Biochemist: Let's set out the two chains first. The target is a DUF3782 domain-containing protein from the TACK group of archaea, and the binder is a 72-residue minibinder.
Target sequence: MELRADFTKLSEEQKRLREDFNKMLQELTDLRRGYRRLETRIQSLHGAMLAGFGELSKFAGITFEEFSRKFLENYLKAQGVLPKNRYLTKYKIDSEEIDIFCDNPAIVGEVTAYAQSAEEVDKLLKKVELVRGMLTSEPRKYLIVLTAPKEVARSLERLSEENQIELVIGKIV
Starting binder sequence: SEFEEKNFKLTKAWLDELEDIVKDNPKLLKEAQALIKKYDDVRKNSKKFTSKELIDFFKDLKLSMFSVLAKV

Modelled complex:
């Protein structure tokens, strides 16, 4: 009699724990979904502001490349990735130019006004290899594109994710 | 001008979106609201600025918004 009552109590506690665990998993799923929606809003806002600058650039007295370098520099300083006394510069090596460069912390980036193909990812990766000997770590890689056709943007997104490249696209046409 | 008015409208939309994105972070919300106040002051007094000054303002405000957004 007493053993049967204890077993029933244990079974009810196990059921309650199972229900609590399932509720926690659902709450975690909802939070993850909310976070992904926030990321999408942030990326859309980045793109919209970058595209708006593309229209402004001929009146602002700086190029889209110069603005993009300053944008990324301020962004990385705000994230704590780039110290206040470090800067992003254009860097020339051999016959190539790297649009966005810092050796320590290691940062390499490219800026394109119009991406005609997903080869822009390969171009960035080749430039990374040109400067690898100067770097103490795997660089943070950035690809900033003002305008891309829809099919190209899709390929850029996939290839950038596969290669740990932070991609910013202003306008998808 | 029509170009300047277009930029004011777009910038306001971006500031409102930024404010909503950071609304649950009191420090970042305060930063976004400071940018909104700066925007309001310039828009109210836009006739006192040259076209170049307004263009530079739009550029600088975008950089400030990017900086706030980076802290999210």
Where on the target does the binder sit?

Structural biologist: On a mostly helical surface. One stretch runs from L38 to L56 and includes R41, I42, L45, H46, M49 and F53. Another runs from F67 to Q79, with K70, F71, N74, Y75 and A78. Between them, F59, A60 and I62 lie in loops. Much of this is greasy or aromatic, with a few charged and polar residues. The starting design has no confidently predicted pose, so we can't list its contacts. All the structures and outcomes here are computed: each effect is a model's judgement of the interface, and no experiment has confirmed any of them.

Biochemist: Round 1 makes one substitution in the binder's helix 3, K62L. What happens?

Structural biologist: The variant is predicted to bind more tightly than the start, and it becomes the incumbent. We can't say what K62 was touching, but L62 settles against the target's M49 and F53. A likely reason is that an uncharged, greasy side chain suits those neighbors better than a charged lysine.

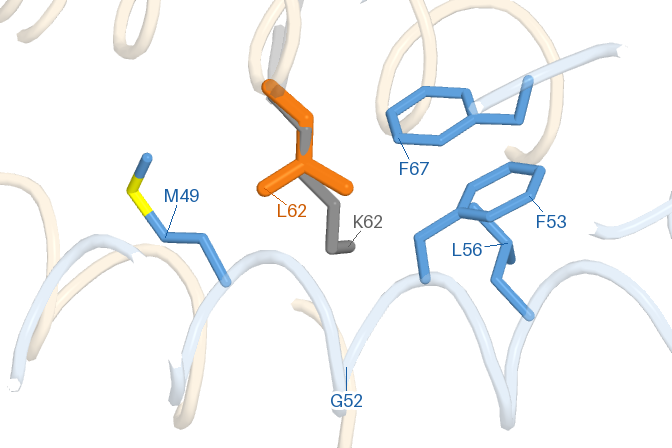
Close-up of K62L, with the old side chain in gray, the new one in orange and the target's M49, G52, F53, L56 and F67 in blue. These views use one predicted model apiece and draw its polar contacts as dashes; some don't hold up in repeat predictions, and the text doesn't count them.

Biochemist: Round 2 changes two helix 1 residues together, F3W and I21Q.

Structural biologist: That pair is predicted to bind far more weakly, so the incumbent stays. In the incumbent, F3 packs against the target's L56 and F59, and I21 against L38, R41 and I42. The variant has no confident placement, so there are no new contacts to compare. Polar glutamine probably suits the greasy part of that site poorly, but the pair alone can't divide the blame.

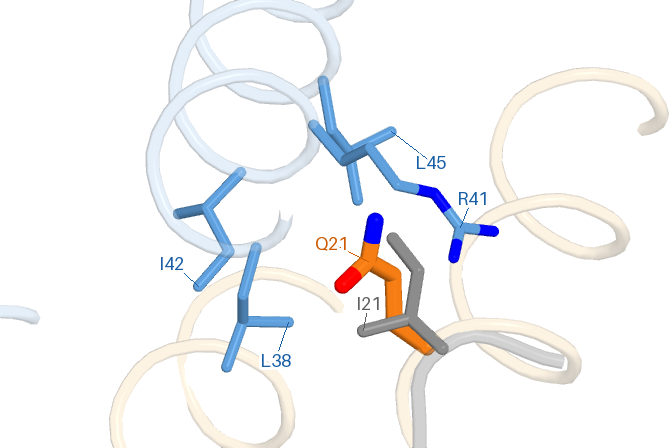
Close-up of I21Q with the target's L38, R41, I42 and L45.

Biochemist: Round 3 also pairs two helix 1 substitutions, L18V and I21S.

Structural biologist: Predicted binding is weaker, and the incumbent is kept. L18 makes only slight contact with the target's L45, while I21 has the fuller set, L38, R41 and I42. Again the model gives no reliable pose for the variant. Swapping isoleucine for small, polar serine is the more suspect change, though this round doesn't separate the two.

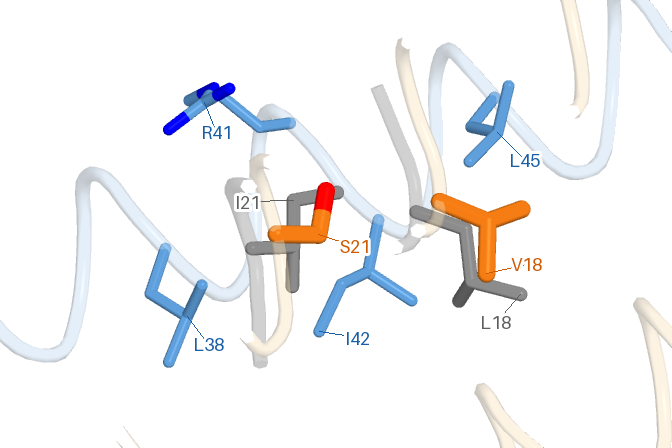
Close-up of I21S and L18V with the target's L38, R41, I42 and L45.

Biochemist: Round 4 tests I21Q by itself.

Structural biologist: On its own it is still predicted to bind more weakly, so the incumbent stands. The packing of I21 on L38, R41 and I42 has no confident replacement, which fits a polar side chain being a poor swap here. The loss is smaller than in round 2, so F3W probably added to the harm there.

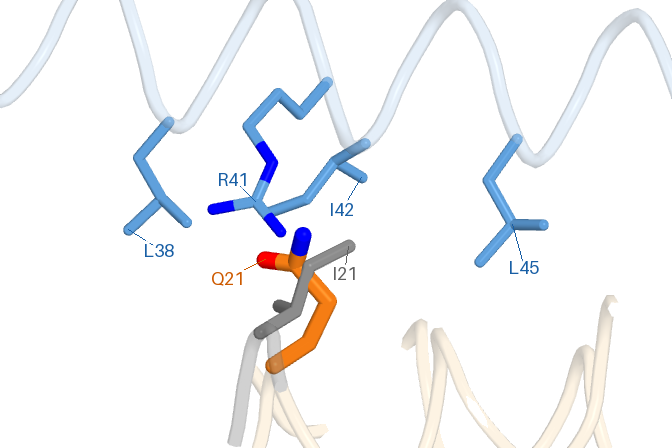
Close-up of I21Q, made alone, with the target's L38, R41, I42 and L45.

Biochemist: Round 5 turns to helix 3 with K59V.

Structural biologist: It is predicted to bind more tightly and becomes the new incumbent. Both K59 and V59 pack on the target's F53 and F67, so the list of partners at this position doesn't change. The character of the side chain does: valine carries no charge into a greasy, aromatic spot, which may be the benefit. Elsewhere, the binder's N7 gains contact with L56 while I55 loses it.

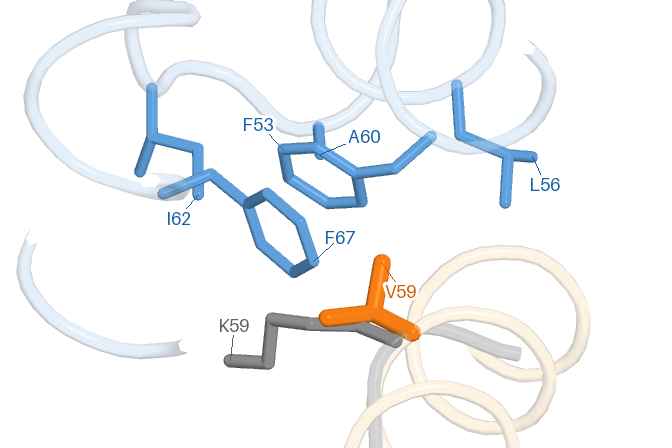
Close-up of K59V with the target's F53, L56, A60, I62 and F67.

Biochemist: Round 6 combines W14Y in helix 1 with A70G in helix 3.

Structural biologist: The pair is predicted to bind more tightly, and both substitutions are carried forward. W14 packs on the target's L45, A48, M49 and G52. Y14 keeps all but G52, and its side chain hydrogen-bonds to the backbone of A48. At position 70, alanine's packing on Y75 gives way to a backbone-to-backbone hydrogen bond between G70 and Q79. Either change could be responsible, and nothing here isolates them.

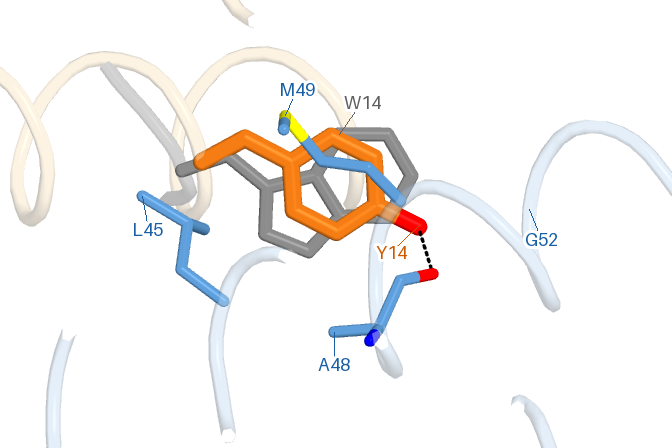
Close-up of W14Y with the target's L45, A48, M49 and G52.

Biochemist: Round 7 changes two more helix 3 residues, F66Y and L69F.

Structural biologist: Predicted binding is about the same, so the incumbent is not replaced. Y66 keeps F66's packing on the target's H46, M49, F67 and F71, and adds a side-chain hydrogen bond to the backbone of H46. F69 keeps I42 and L45 and also reaches M49 and Y75. The contacts look richer, yet they don't translate into a predicted gain, and they don't tell us why.

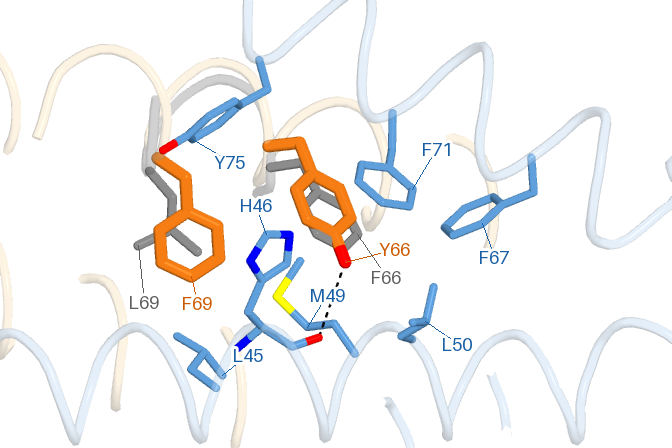
Close-up of F66Y and L69F with the target's L45, H46, M49, L50, F67, F71 and Y75.

Biochemist: Round 8 returns to position 62 with L62F.

Structural biologist: This one is predicted to bind more weakly, leaving the incumbent in place. L62 packs on the target's M49, F53 and F67. F62 holds F53 and F67 but trades M49 for L56. Both side chains are greasy, so size is the likelier issue: the larger ring may fit less well.

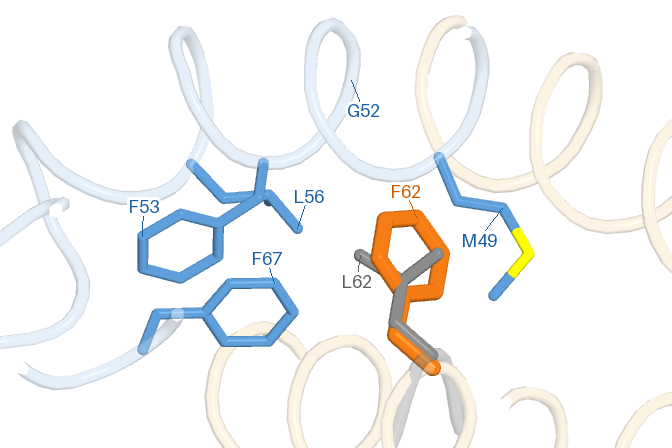
Close-up of L62F with the target's M49, G52, F53, L56 and F67.

Biochemist: In round 9, position 66 gets a smaller greasy residue, F66L.

Structural biologist: Predicted binding falls a long way, and the incumbent stays. F66 touches H46, M49, F67 and F71, whereas L66 keeps only M49 and F71. The G70 hydrogen bond with Q79 also disappears, as do contacts from L62 and L63 to the target's second helical stretch. Leucine lacks the aromatic ring, and that probably costs contact here.

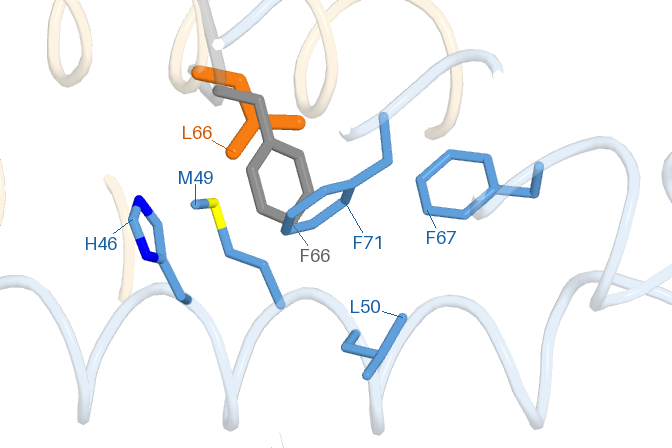
Close-up of F66L with the target's H46, M49, L50, F67 and F71.

Biochemist: Round 10 trims a helix 1 side chain with L18A.

Structural biologist: There is essentially no predicted change, so the incumbent carries on. L18 has only a marginal contact with the target's L45, and A18 has the same. With so little contact at stake, a smaller side chain probably has little to lose.

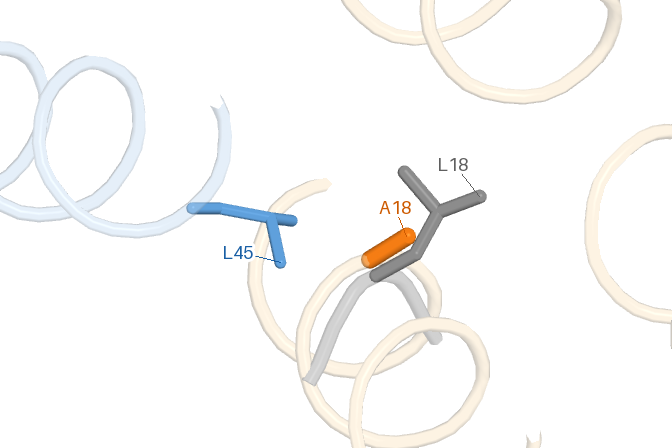
Close-up of L18A with the target's L45.

Biochemist: Round 11 places two valines in helix 1, Y14V and I21V.

Structural biologist: The double variant is predicted to bind far more weakly, and it is set aside. V14 keeps M49 but loses L45, A48 and the hydrogen bond to A48's backbone. V21 packs on R41 and L45 instead of L38, R41 and I42. Valine is smaller than either original and can't replace tyrosine's hydrogen bond. How much each substitution contributes remains open.

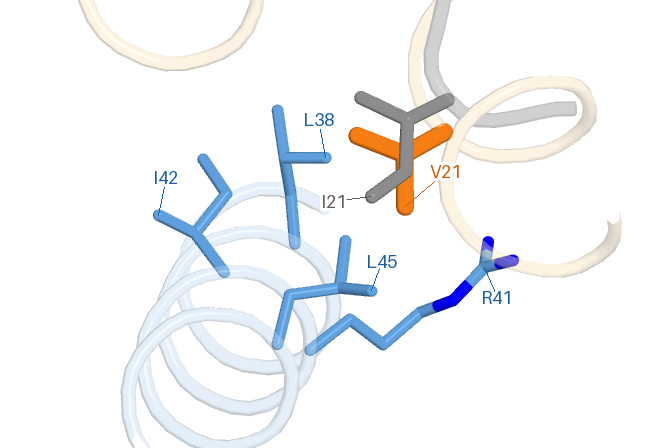
Close-up of I21V with the target's L38, R41, I42 and L45.

Biochemist: Round 12 puts a polar residue at position 66, F66Q.

Structural biologist: It is predicted to bind more tightly and becomes the incumbent. Q66 gives up F66's packing on M49 and F67 but keeps H46 and F71, and now touches N74 and Y75. Its side chain also hydrogen-bonds to H46 and to the backbone of F71. Those polar links, which neither phenylalanine nor leucine can make through its side chain, may be what helps. Around it, F3 gains E55 and I55 gains L56, while I21 and L69 both lose I42.

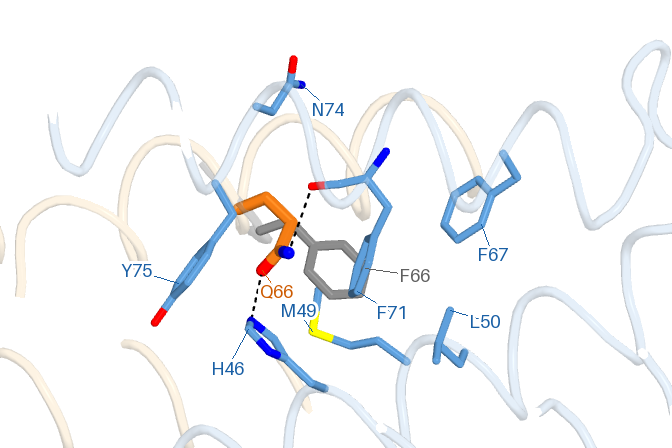
Close-up of F66Q with the target's H46, M49, L50, F67, F71, N74 and Y75.

Biochemist: Round 13 tests G70I in helix 3.

Structural biologist: The prediction is far weaker binding, so G70 stays. I70 packs on the target's Y75 and A78, but the backbone hydrogen bond between G70 and Q79 is gone. Isoleucine's bulk probably doesn't suit a place where the two backbones come this close.

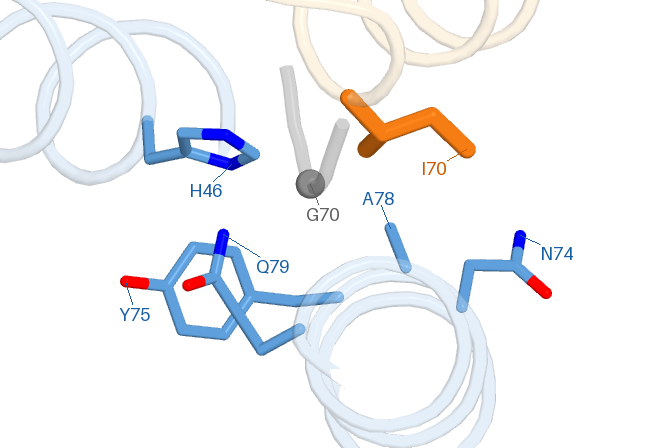
Close-up of G70I with the target's H46, N74, Y75, A78 and Q79.

Biochemist: Round 14 joins L18A in helix 1 to L69V in helix 3.

Structural biologist: Together they are predicted to bind far more weakly, and the incumbent holds. L69 packs on the target's L45 and Y75, and the variant has no trustworthy pose. L18A made little difference in round 10, although against an earlier incumbent, so suspicion falls on L69V. Valine's smaller side chain may fill that spot less well.

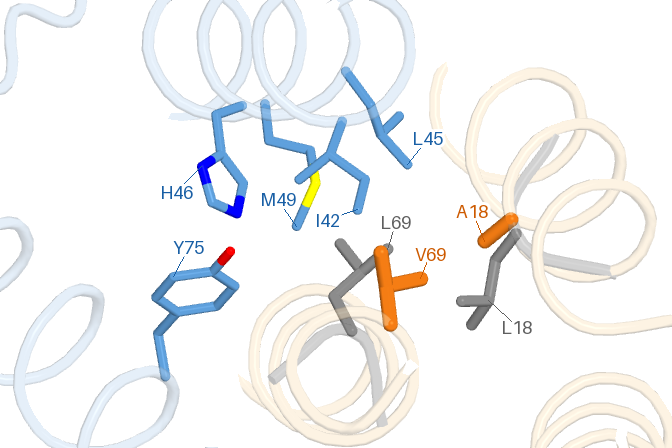
L69V and L18A laid onto the earlier design's pose, with the target's I42, L45, H46, M49 and Y75.

Biochemist: Round 15 tries another polar ring at position 66, Q66H.

Structural biologist: Predicted binding is far weaker, so Q66 remains. This is puzzling locally: H66 keeps the hydrogen bonds to H46 and to F71's backbone, and gains M49 while losing N74. Other contacts shift too, with F3 losing E55, I55 losing L56, and L63's backbone losing its hydrogen bond to N74. The contacts don't really explain so large a drop.

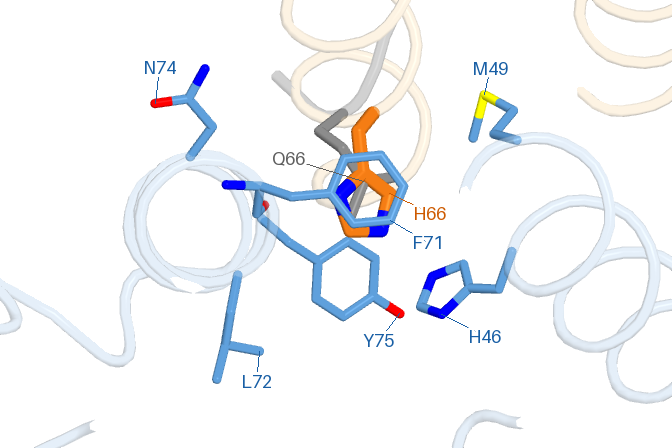
Close-up of Q66H with the target's H46, M49, F71, L72, N74 and Y75.

Biochemist: Round 16 lengthens a helix 1 side chain, N7Q.

Structural biologist: Predicted binding barely moves, and the incumbent is retained. N7 packs on the target's L56. Q7 does too, and adds a hydrogen bond to E55. Both residues are polar amides, so the swap is a mild one, and the extra bond earns no clear predicted benefit.

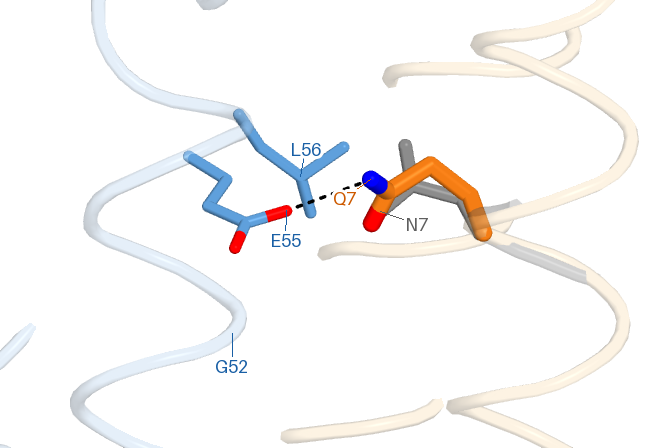
Close-up of N7Q with the target's G52, E55 and L56.

Biochemist: Round 17 puts an aromatic residue at position 21, I21Y.

Structural biologist: The variant is predicted to bind more weakly, so I21 stays. In this incumbent I21 packs only on R41, whereas Y21 reaches L38, R41 and I42. However, the binder's V72 loses its own contacts with L38 and I42. The larger side chain may simply be displacing V72 rather than adding to the interface.

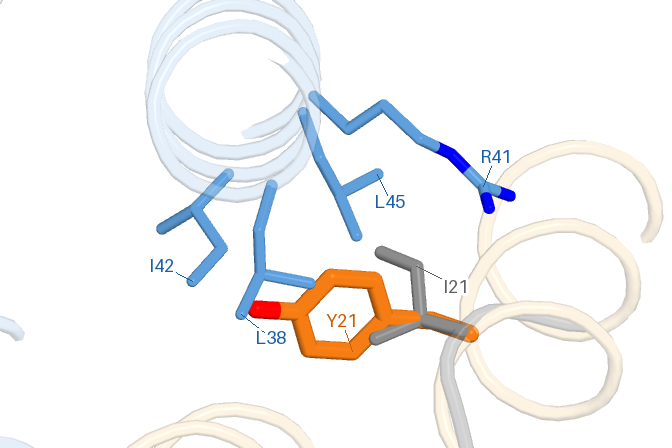
Close-up of I21Y with the target's L38, R41, I42 and L45.

Biochemist: Round 18 pairs E17D in helix 1 with L63Y in helix 3.

Structural biologist: The pair is predicted to bind about as well as the incumbent, which is kept. D17 preserves E17's salt bridge with R41 and its packing on L45, as expected when the negative charge is retained. Y63 still packs on F67, K70 and F71, and its backbone still hydrogen-bonds to N74. The one loss is L62's contact with F53.

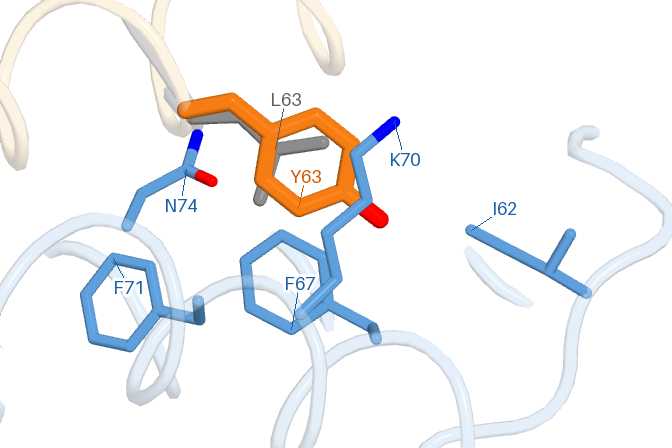
Close-up of L63Y with the target's I62, F67, K70, F71 and N74.

Biochemist: So which design stands at the end?

Structural biologist: The one from round 12, carrying W14Y, K59V, K62L, F66Q and A70G. It is predicted to bind far more tightly than the start, with a confident pose.
Final binder sequence: SEFEEKNFKLTKAYLDELEDIVKDNPKLLKEAQALIKKYDDVRKNSKKFTSKELIDFFVDLLLSMQSVLGKV

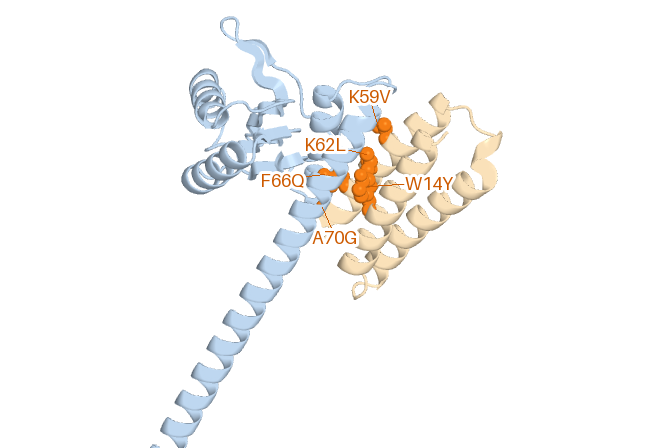
The whole final complex, with the target in pale blue, the binder in pale orange and the side chains that differ from the start shown as orange spheres.

Biochemist: What does this target want from a binder?

Structural biologist: The predictions favor two binder helices with a greasy core and a few well-placed polar contacts. In helix 3, uncharged V59 and L62 face F53 and F67, and L62 also meets M49. Lysine is less favored at both positions, and phenylalanine at 62. L69 packs on L45 and Y75, and valine there is suspect, though tested only alongside L18A. Position 66 is exacting: glutamine is favored, while leucine and histidine fare far worse. Position 70 favors glycine, with its backbone bond to Q79, over bulky isoleucine.

In helix 1, position 21 favors isoleucine. Glutamine and tyrosine each weaken predicted binding alone, and serine and valine appear only in losing pairs. Y14 combines packing with a hydrogen bond to A48's backbone, but its advantage over tryptophan was never separated from A70G. F3 packs on E55, L56 and F59, and tryptophan looks doubtful there. Acidic residues at 17 and 20 pair with R41, and K6 pairs with E55, so keeping those charges is sensible, though no round removes them. Positions 7 and 18 look more forgiving, at least for the swaps tried.

The broader caution is that added contacts don't guarantee a better prediction: I21Y and G70I both gain some and still lose ground.